Engineer: The target is magnesium-dependent phosphatase-1 from Thalassiosirophycidae, possibly just one domain of it.

Target sequence: MQLVVFDLDYTIWQPEMYQIDGPPKLISVDEFQGKQKRKSRAPPRSLPFGATTIHQNKIATDRRGIPITVFDGASHALSEINRMKKEDWPLQAAISSRTDEPGWAFQLMKWLVASDGTPLSKCFDENLIEISYMDKSKHFESLNRKTGIPFEQMVFFDNEYWNIQSVSSLGVKCYHTPDGMTKEAWVQALEDFGMM

Starting binder: MSEPTPEEVRKIVQLFFDGADAREPKNRAALERLLASRDPNLRELAVLLGRMAEVAGDPDARAEADYQALRVLRKYYRSQ

Computed backbone of the complex, before any changes:
Amino acid sequence: MQLVVFDLDYTIWQPEMYQIDGPPKLISVDEFQGKQKRKSRAPPRSLPFGATTIHQNKIATDRRGIPITVFDGASHALSEINRMKKEDWPLQAAISSRTDEPGWAFQLMKWLVASDGTPLSKCFDENLIEISYMDKSKHFESLNRKTGIPFEQMVFFDNEYWNIQSVSSLGVKCYHTPDGMTKEAWVQALEDFGMM
Amino acid sequence: MSEPTPEEVRKIVQLFFDGADAREPKNRAALERLLASRDPNLRELAVLLGRMAEVAGDPDARAEADYQALRVLRKYYRSQ
Repeated sequence: MQLVVFDLDYTIWQPEMYQIDGPPKLISVDEFQGKQKRKSRAPPRSLPFGATTIHQNKIATDRRGIPITVFDGASHALSEINRMKKEDWPLQAAISSRTDEPGWAFQLMKWLVASDGTPLSKCFDENLIEISYMDKSKHFESLNRKTGIPFEQMVFFDNEYWNIQSVSSLGVKCYHTPDGMTKEAWVQALEDFGMM
Repeated sequence: MSEPTPEEVRKIVQLFFDGADAREPKNRAALERLLASRDPNLRELAVLLGRMAEVAGDPDARAEADYQALRVLRKYYRSQ
């Protein structure tokens, strides 16, 4: 396993970009929880899991205050990849995304963090971020050309089965994660490549 | 019966983006539920999701259907 490729929307983070009224913004945790309105009878909103950003006491939301959060399994997998790279494993992370809002995606990657505190933008080489509205087989052809890594040494996580079918036809080992990236999918990929 | 919630709409959308066969009874029922909606965006979405299933064998036609469905989805979610 030499290249680990992630989809963005509903794989690394939620919600889908079509569900939000963007562009994303940072708001204070106090504003999100309604602390300025403490005399309200409504209880403070809980801070959602995966809402941590590089800015202490701020979370990312859309224009209506809908929080944008990293899935636990994605946070975990990226932190493990970061550790493995520090231990000189010959392994890289990449992105394959069909989002029609690449500017929002890049901004979110600068704000949101993996569980080790690393910004998502620092988990990936910029030249290995494939964002375009085309069939994902084209993204993987580009990643193969850029890296020289054979498709059989790539893994791919995506919530959309159509993309899994398209990319698996190239010989990429694919994992369908319909409810977002999971620790279980990450462990399965490690086991399949004998990397436990 | 009842209007689908925004989360139920997302699940139906994911089902068809994943290549669901519109002829299967449960998938057809999902489209019929959208077609019965009081929201014209959901009725239009149902037509576009049905078309995605029809053109699944043609990547260019599928990409166009996906694009049109995304435009309607953005309109739906912004009205919620």

Analyst: Every structure and binding outcome here is a computational prediction, not a measurement.

Engineer: What does L70→E, in helix 4 of the binder, do?

Analyst: It gives a predicted loss, so the starting binder remains the parent sequence. L70 rests against target Y18 and Y133, while the glutamate variant has no reliably modelled binding position. A charge is probably costly to bury beside those aromatic rings.

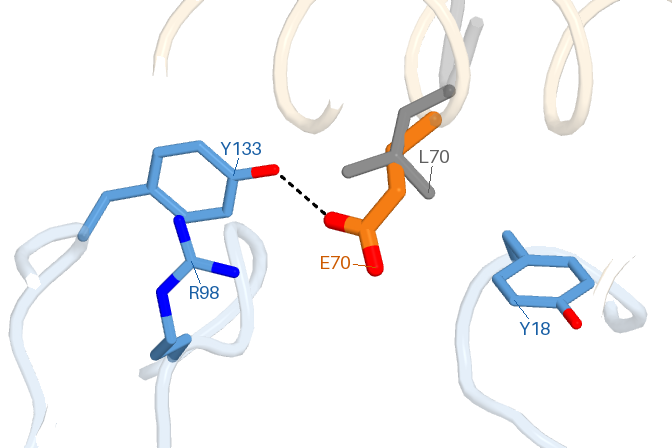
Binder L70→E with target Y18, R98 and Y133; the old side chain is gray, the new one orange and target residues blue. Throughout, dashed lines are the polar contacts of just the one model drawn; only those that persist from model to model count as bonds in the text.

Engineer: And Y67→V, a turn back along that helix?

Analyst: That variant is a better predicted binder and becomes the parent sequence. Both side chains lie against target Y133, so the contacts don't explain the gain, though they show that touching Y133 needs no ring.

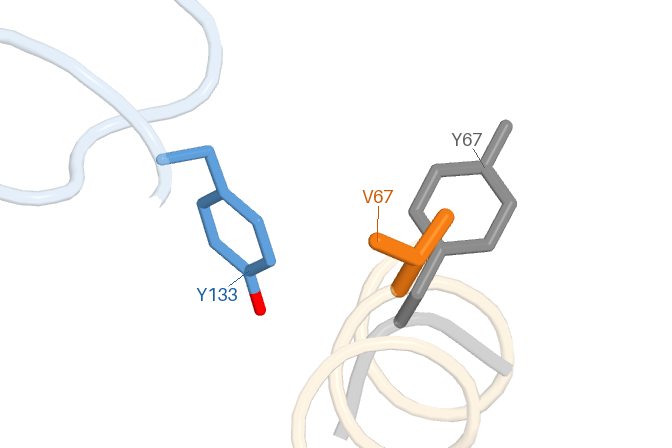
Binder Y67→V beside target Y133.

Engineer: How does Y77→N fare, near the end of helix 4?

Analyst: It is expected to reduce affinity greatly and is dropped. Y77 covers target Y18 and Q19, and its backbone hydrogen-bonds to target R64. With asparagine, the binder's placement becomes uncertain. Since asparagine has the same backbone groups, losing the ring's broad surface is the likelier cause.

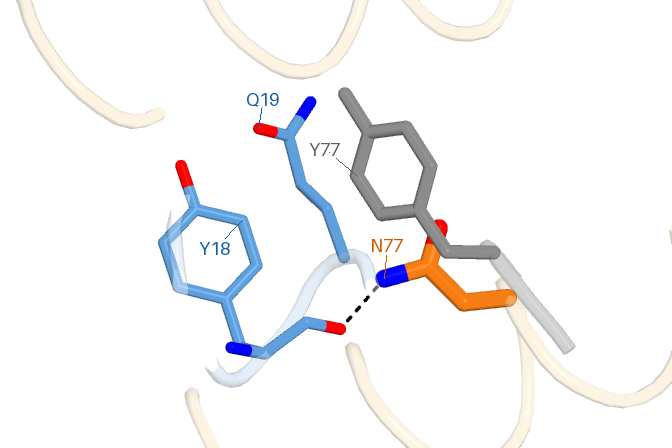
Binder Y77→N with target Y18 and Q19.

Engineer: What about R74→K, also in helix 4?

Analyst: Predicted binding is essentially unchanged, and R74 stays. Arginine forms a salt bridge with target D100, hydrogen-bonds to the backbone of target M17, and leans on target Y18 and E101. Lysine loses the backbone bond but still touches Y18 and pairs with both acids, which may compensate.

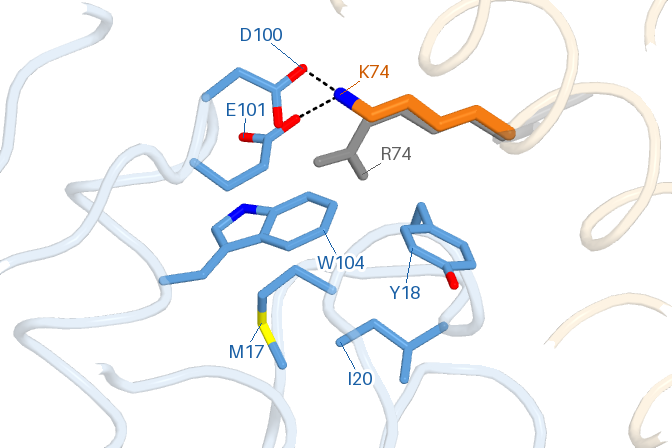
Binder R74→K among target M17, Y18, D100 and E101.

Engineer: Over in helix 1, what comes of D18→W?

Analyst: A large predicted loss, so aspartate is retained. Binder D18 sits against target E160 and Y161 and hydrogen-bonds to the Y161 backbone. No dependable complex emerges with tryptophan, which cannot accept that bond and may be too bulky here.

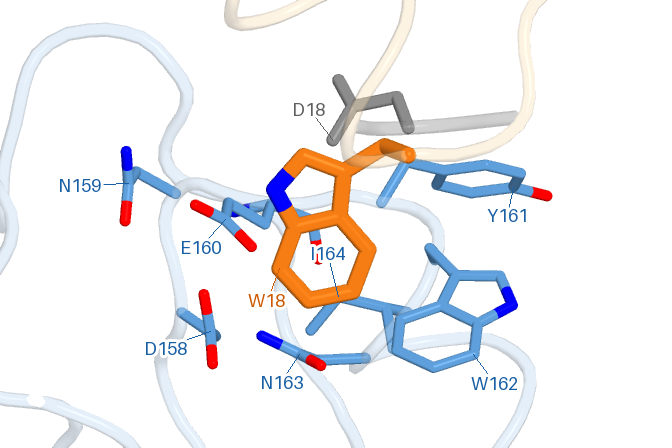
Binder D18→W with target E160, Y161 and W162.

Engineer: And Q14→R, one turn earlier?

Analyst: The prediction is about level with the parent sequence, which keeps Q14. Glutamine hydrogen-bonds to the target backbone at N159 and P178, whereas arginine reaches only P178. The N159 bond therefore seems dispensable in this variant.

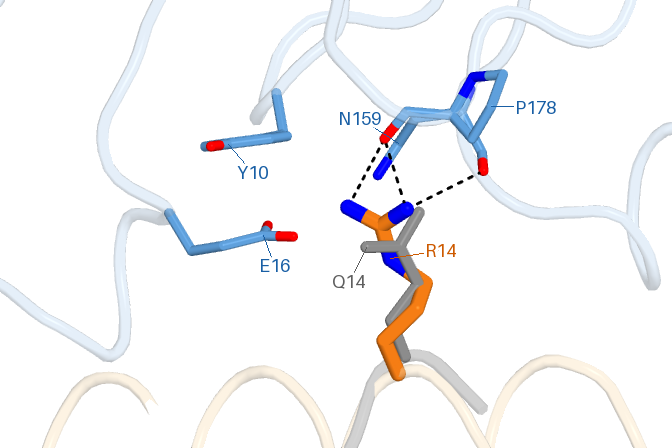
Binder Q14→R near target N159 and P178.

Engineer: What happens with R10→N, in the same helix?

Analyst: It makes a much poorer predicted binder and is set aside. Binder R10 lies along target Y10 and Q19 and hydrogen-bonds to that tyrosine. The variant has no well-defined docking position, perhaps because asparagine lacks arginine's reach or charge.

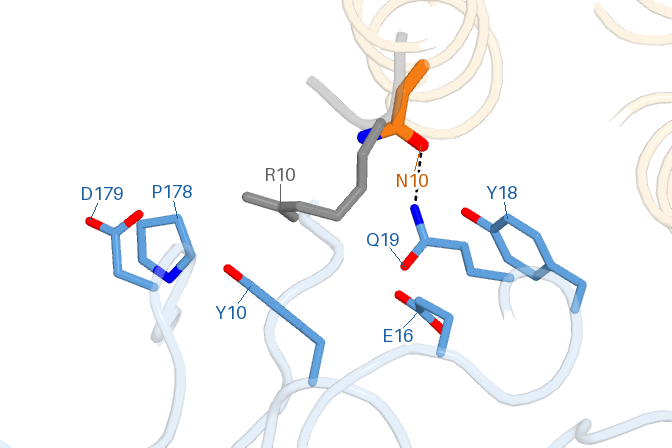
Binder R10→N with target Y10, E16 and Q19.

Engineer: Back at binder position 18, how does D18→R do?

Analyst: Expected affinity falls sharply, and D18 stays. As with tryptophan, the binder cannot be placed with confidence. Both replacements are large and neither side chain is a good hydrogen-bond acceptor, suggesting that the backbone of target Y161 needs a compact, accepting partner.

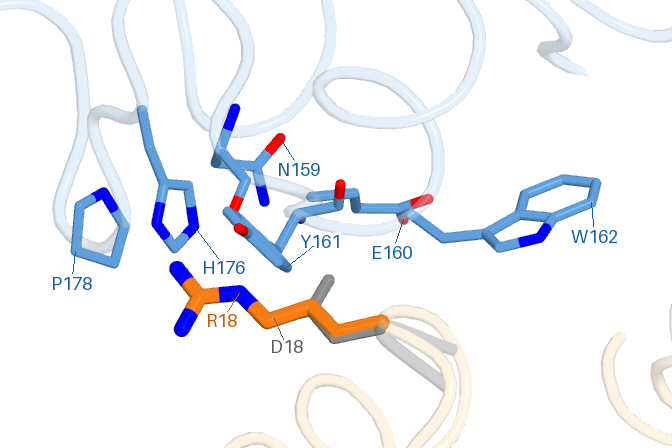
Binder D18→R with target N159, E160 and Y161.

Engineer: What does L73→N do in helix 4?

Analyst: The predicted loss is large, so the parent sequence stands. L73 touches target Y18, and with asparagine the modelled complex is unreliable. A polar amide would probably give up water there without finding replacement hydrogen bonds.

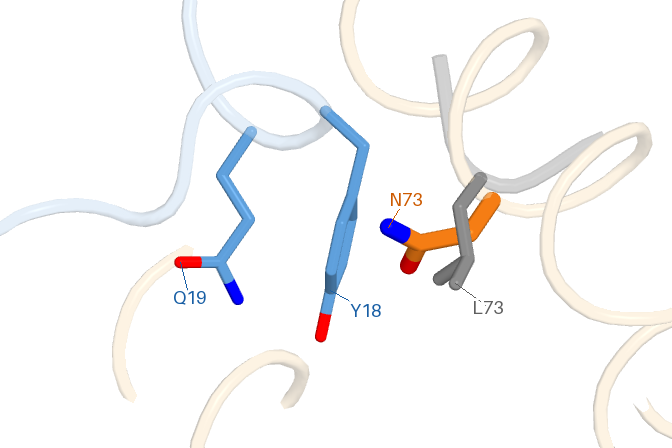
Binder L73→N beside target Y18 and Q19.

Engineer: And D66→Q, earlier in that helix?

Analyst: This change is expected to enhance affinity and is carried forward. A salt bridge to target R98 becomes a hydrogen bond. Elsewhere, binder V13 gains contact with target Y18, while binder R10 loses its hydrogen bond to target Y10. The longer, neutral side chain may let the binder settle differently, outweighing the lost charge pair.

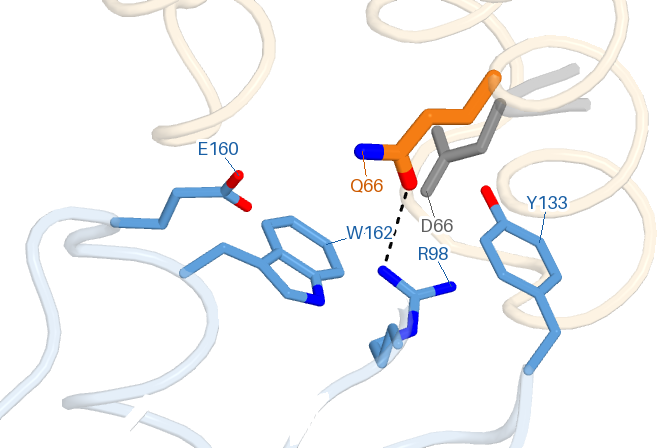
Binder D66→Q with target R98, Y133 and E160.

Engineer: At the same position, what about Q66→Y?

Analyst: It brings a predicted gain, and Y66 enters the parent sequence. Where glutamine hydrogen-bonds to target R98, tyrosine lies against that residue and hydrogen-bonds to target E160. Binder L70 also picks up contact with target D100. The ring plausibly offers a packing surface while holding its hydroxyl within reach of the acid.

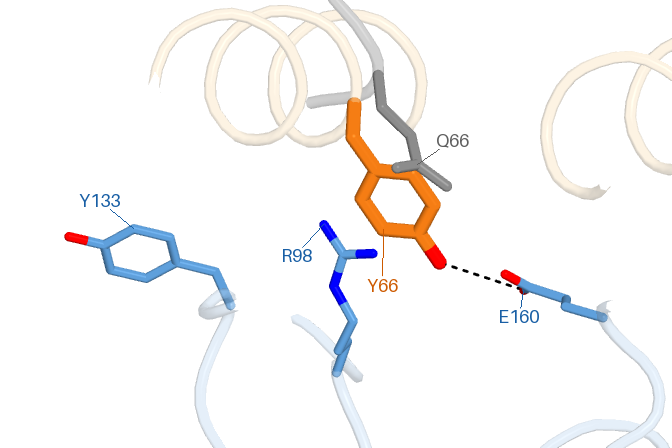
Binder Q66→Y with target R98, Y133 and E160.

Engineer: How does R74→L compare, in helix 4?

Analyst: It is a far poorer predicted binder and is discarded. In this parent sequence, R74 bonds to the backbone of target M17, pairs with target D100, and touches target E101 and W104. Leucine leaves the binding arrangement unresolved. Since lysine is tolerated in an earlier parent sequence, positive charge beside those acids looks like the main requirement.

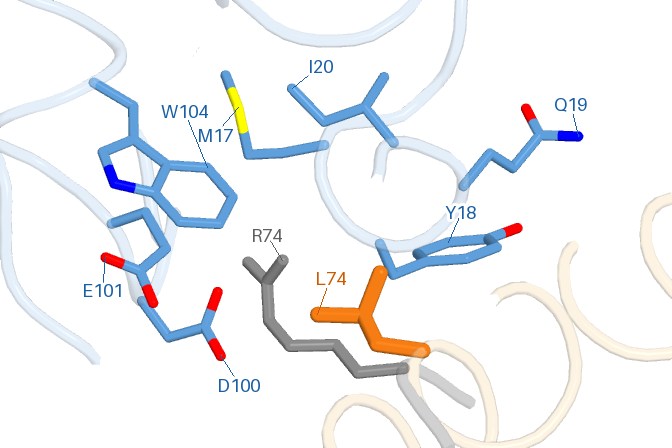
Binder R74→L among target M17, D100, E101 and W104.

Engineer: Next door, what is the effect of L73→A?

Analyst: Predicted affinity holds roughly steady, and L73 is kept. Alanine still touches target Y18, as leucine does. Set beside the asparagine variant, this suggests that being nonpolar matters more here than being large.

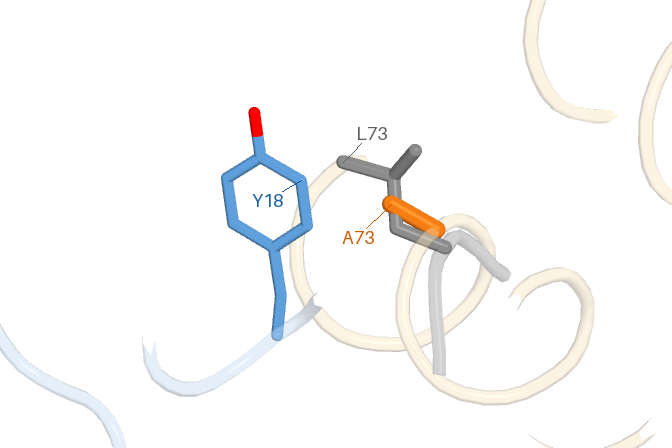
Binder L73→A beside target Y18.

Engineer: And R78→A, toward the binder's C terminus?

Analyst: That is expected to reduce affinity, so R78 remains. Arginine rests on target D21, and its backbone hydrogen-bonds to target R64. Alanine makes no persistent contact with the target. A long, positive side chain near D21 may help secure this end of helix 4.

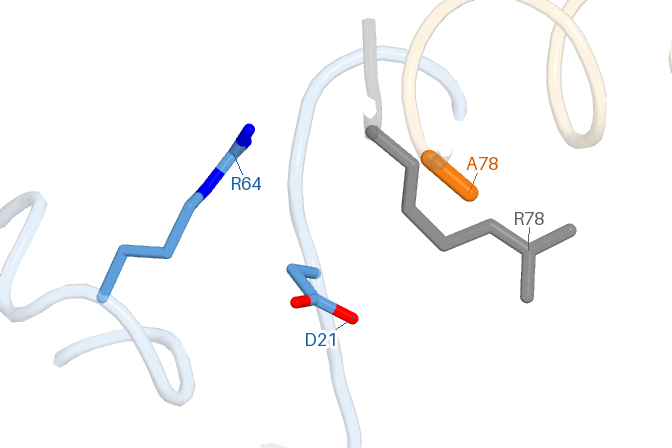
Binder R78→A with target D21 and R64.

Engineer: Returning to helix 1, what does R10→H give?

Analyst: A large predicted loss, and it is not adopted. Binder R10 now touches target Y10 and Q19. Histidine keeps the Q19 contact and hydrogen-bonds to target Y18 and Q19, but leaves Y10. Those contacts don't readily explain so steep a drop, though with asparagine also faring badly, arginine's length or charge may matter.

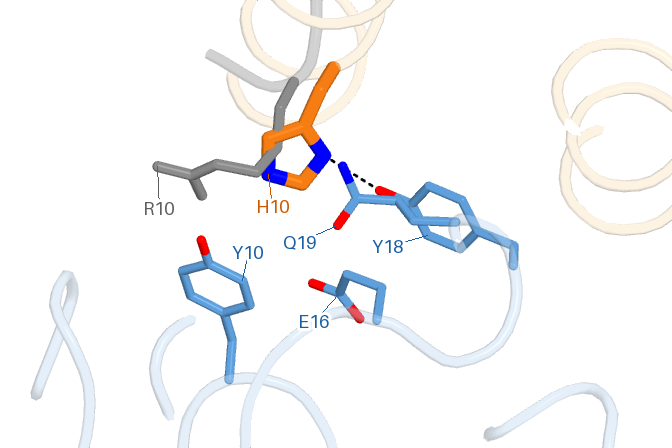
Binder R10→H with target Y10, Y18 and Q19.

Engineer: What does Q14→R do in helix 1 of the current parent sequence?

Analyst: Here it yields a better predicted binder and is kept. Q14 now bonds only to the backbone of target N159. Arginine instead bonds to the backbone of target P178 and forms a salt bridge with target D179. That bridge, absent from the earlier Q14→R variant, may explain the gain. The two backgrounds differ only at binder position 66, so a change on one helix appears to alter what works on the other.

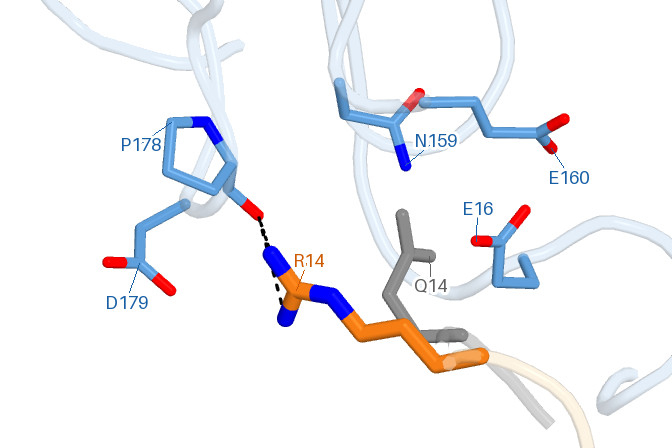
Binder Q14→R with target N159, P178 and D179.

Engineer: And Y66→Q, putting glutamine back in helix 4?

Analyst: The reversal is a predicted loss, so Y66 stays. Tyrosine presses against target R98 and E160 and hydrogen-bonds to E160. Glutamine hydrogen-bonds to both, which suggests that tyrosine's advantage lies in the packing of its ring.

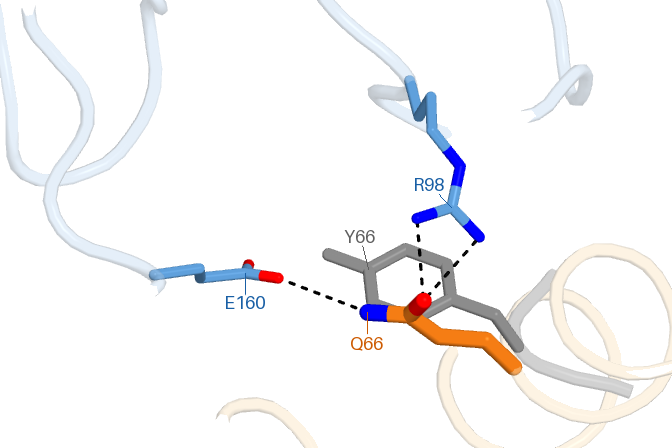
Binder Y66→Q with target R98 and E160.

Engineer: Which sequence comes out best overall?

Analyst: The one carrying Q14→R, D66→Y and Y67→V. It is a far better predicted binder than the starting sequence, with a confidently modelled interface.

Final binder: MSEPTPEEVRKIVRLFFDGADAREPKNRAALERLLASRDPNLRELAVLLGRMAEVAGDPDARAEAYVQALRVLRKYYRSQ

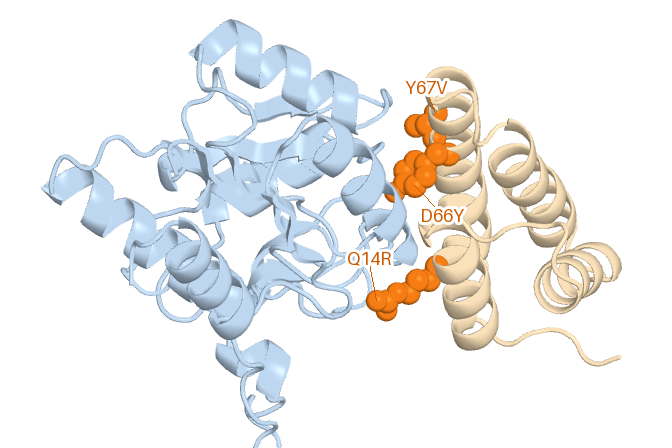
The whole final complex, with the target pale blue, the binder pale orange and the side chains that differ from the start as orange spheres.

Engineer: So what does this target want from a binder?

Analyst: The predictions favor an interface carried by binder helices 1 and 4. On helix 4, they favor nonpolar or aromatic surface against target Y18, supplied by L70, Y77 and either leucine or alanine at 73. Valine is preferred to tyrosine at 67, beside target Y133, while tyrosine at 66 suits target R98 and E160. Positive side chains are favored near the target's acids: arginine or lysine at 74 for D100 and E101, and arginine at 78 for D21.

On helix 1, they favor a compact acceptor, D18, at the backbone of target Y161, and arginine at 14 for target D179 once binder Y66 is present. Binder R10 also seems worth keeping, since both replacements bring large predicted losses, although it is not among the final model's main contacts.

The predictions argue against glutamate at binder position 70, asparagine at 73 or 77, bulky side chains at 18, and removing the positive charge at 10, 74 or 78.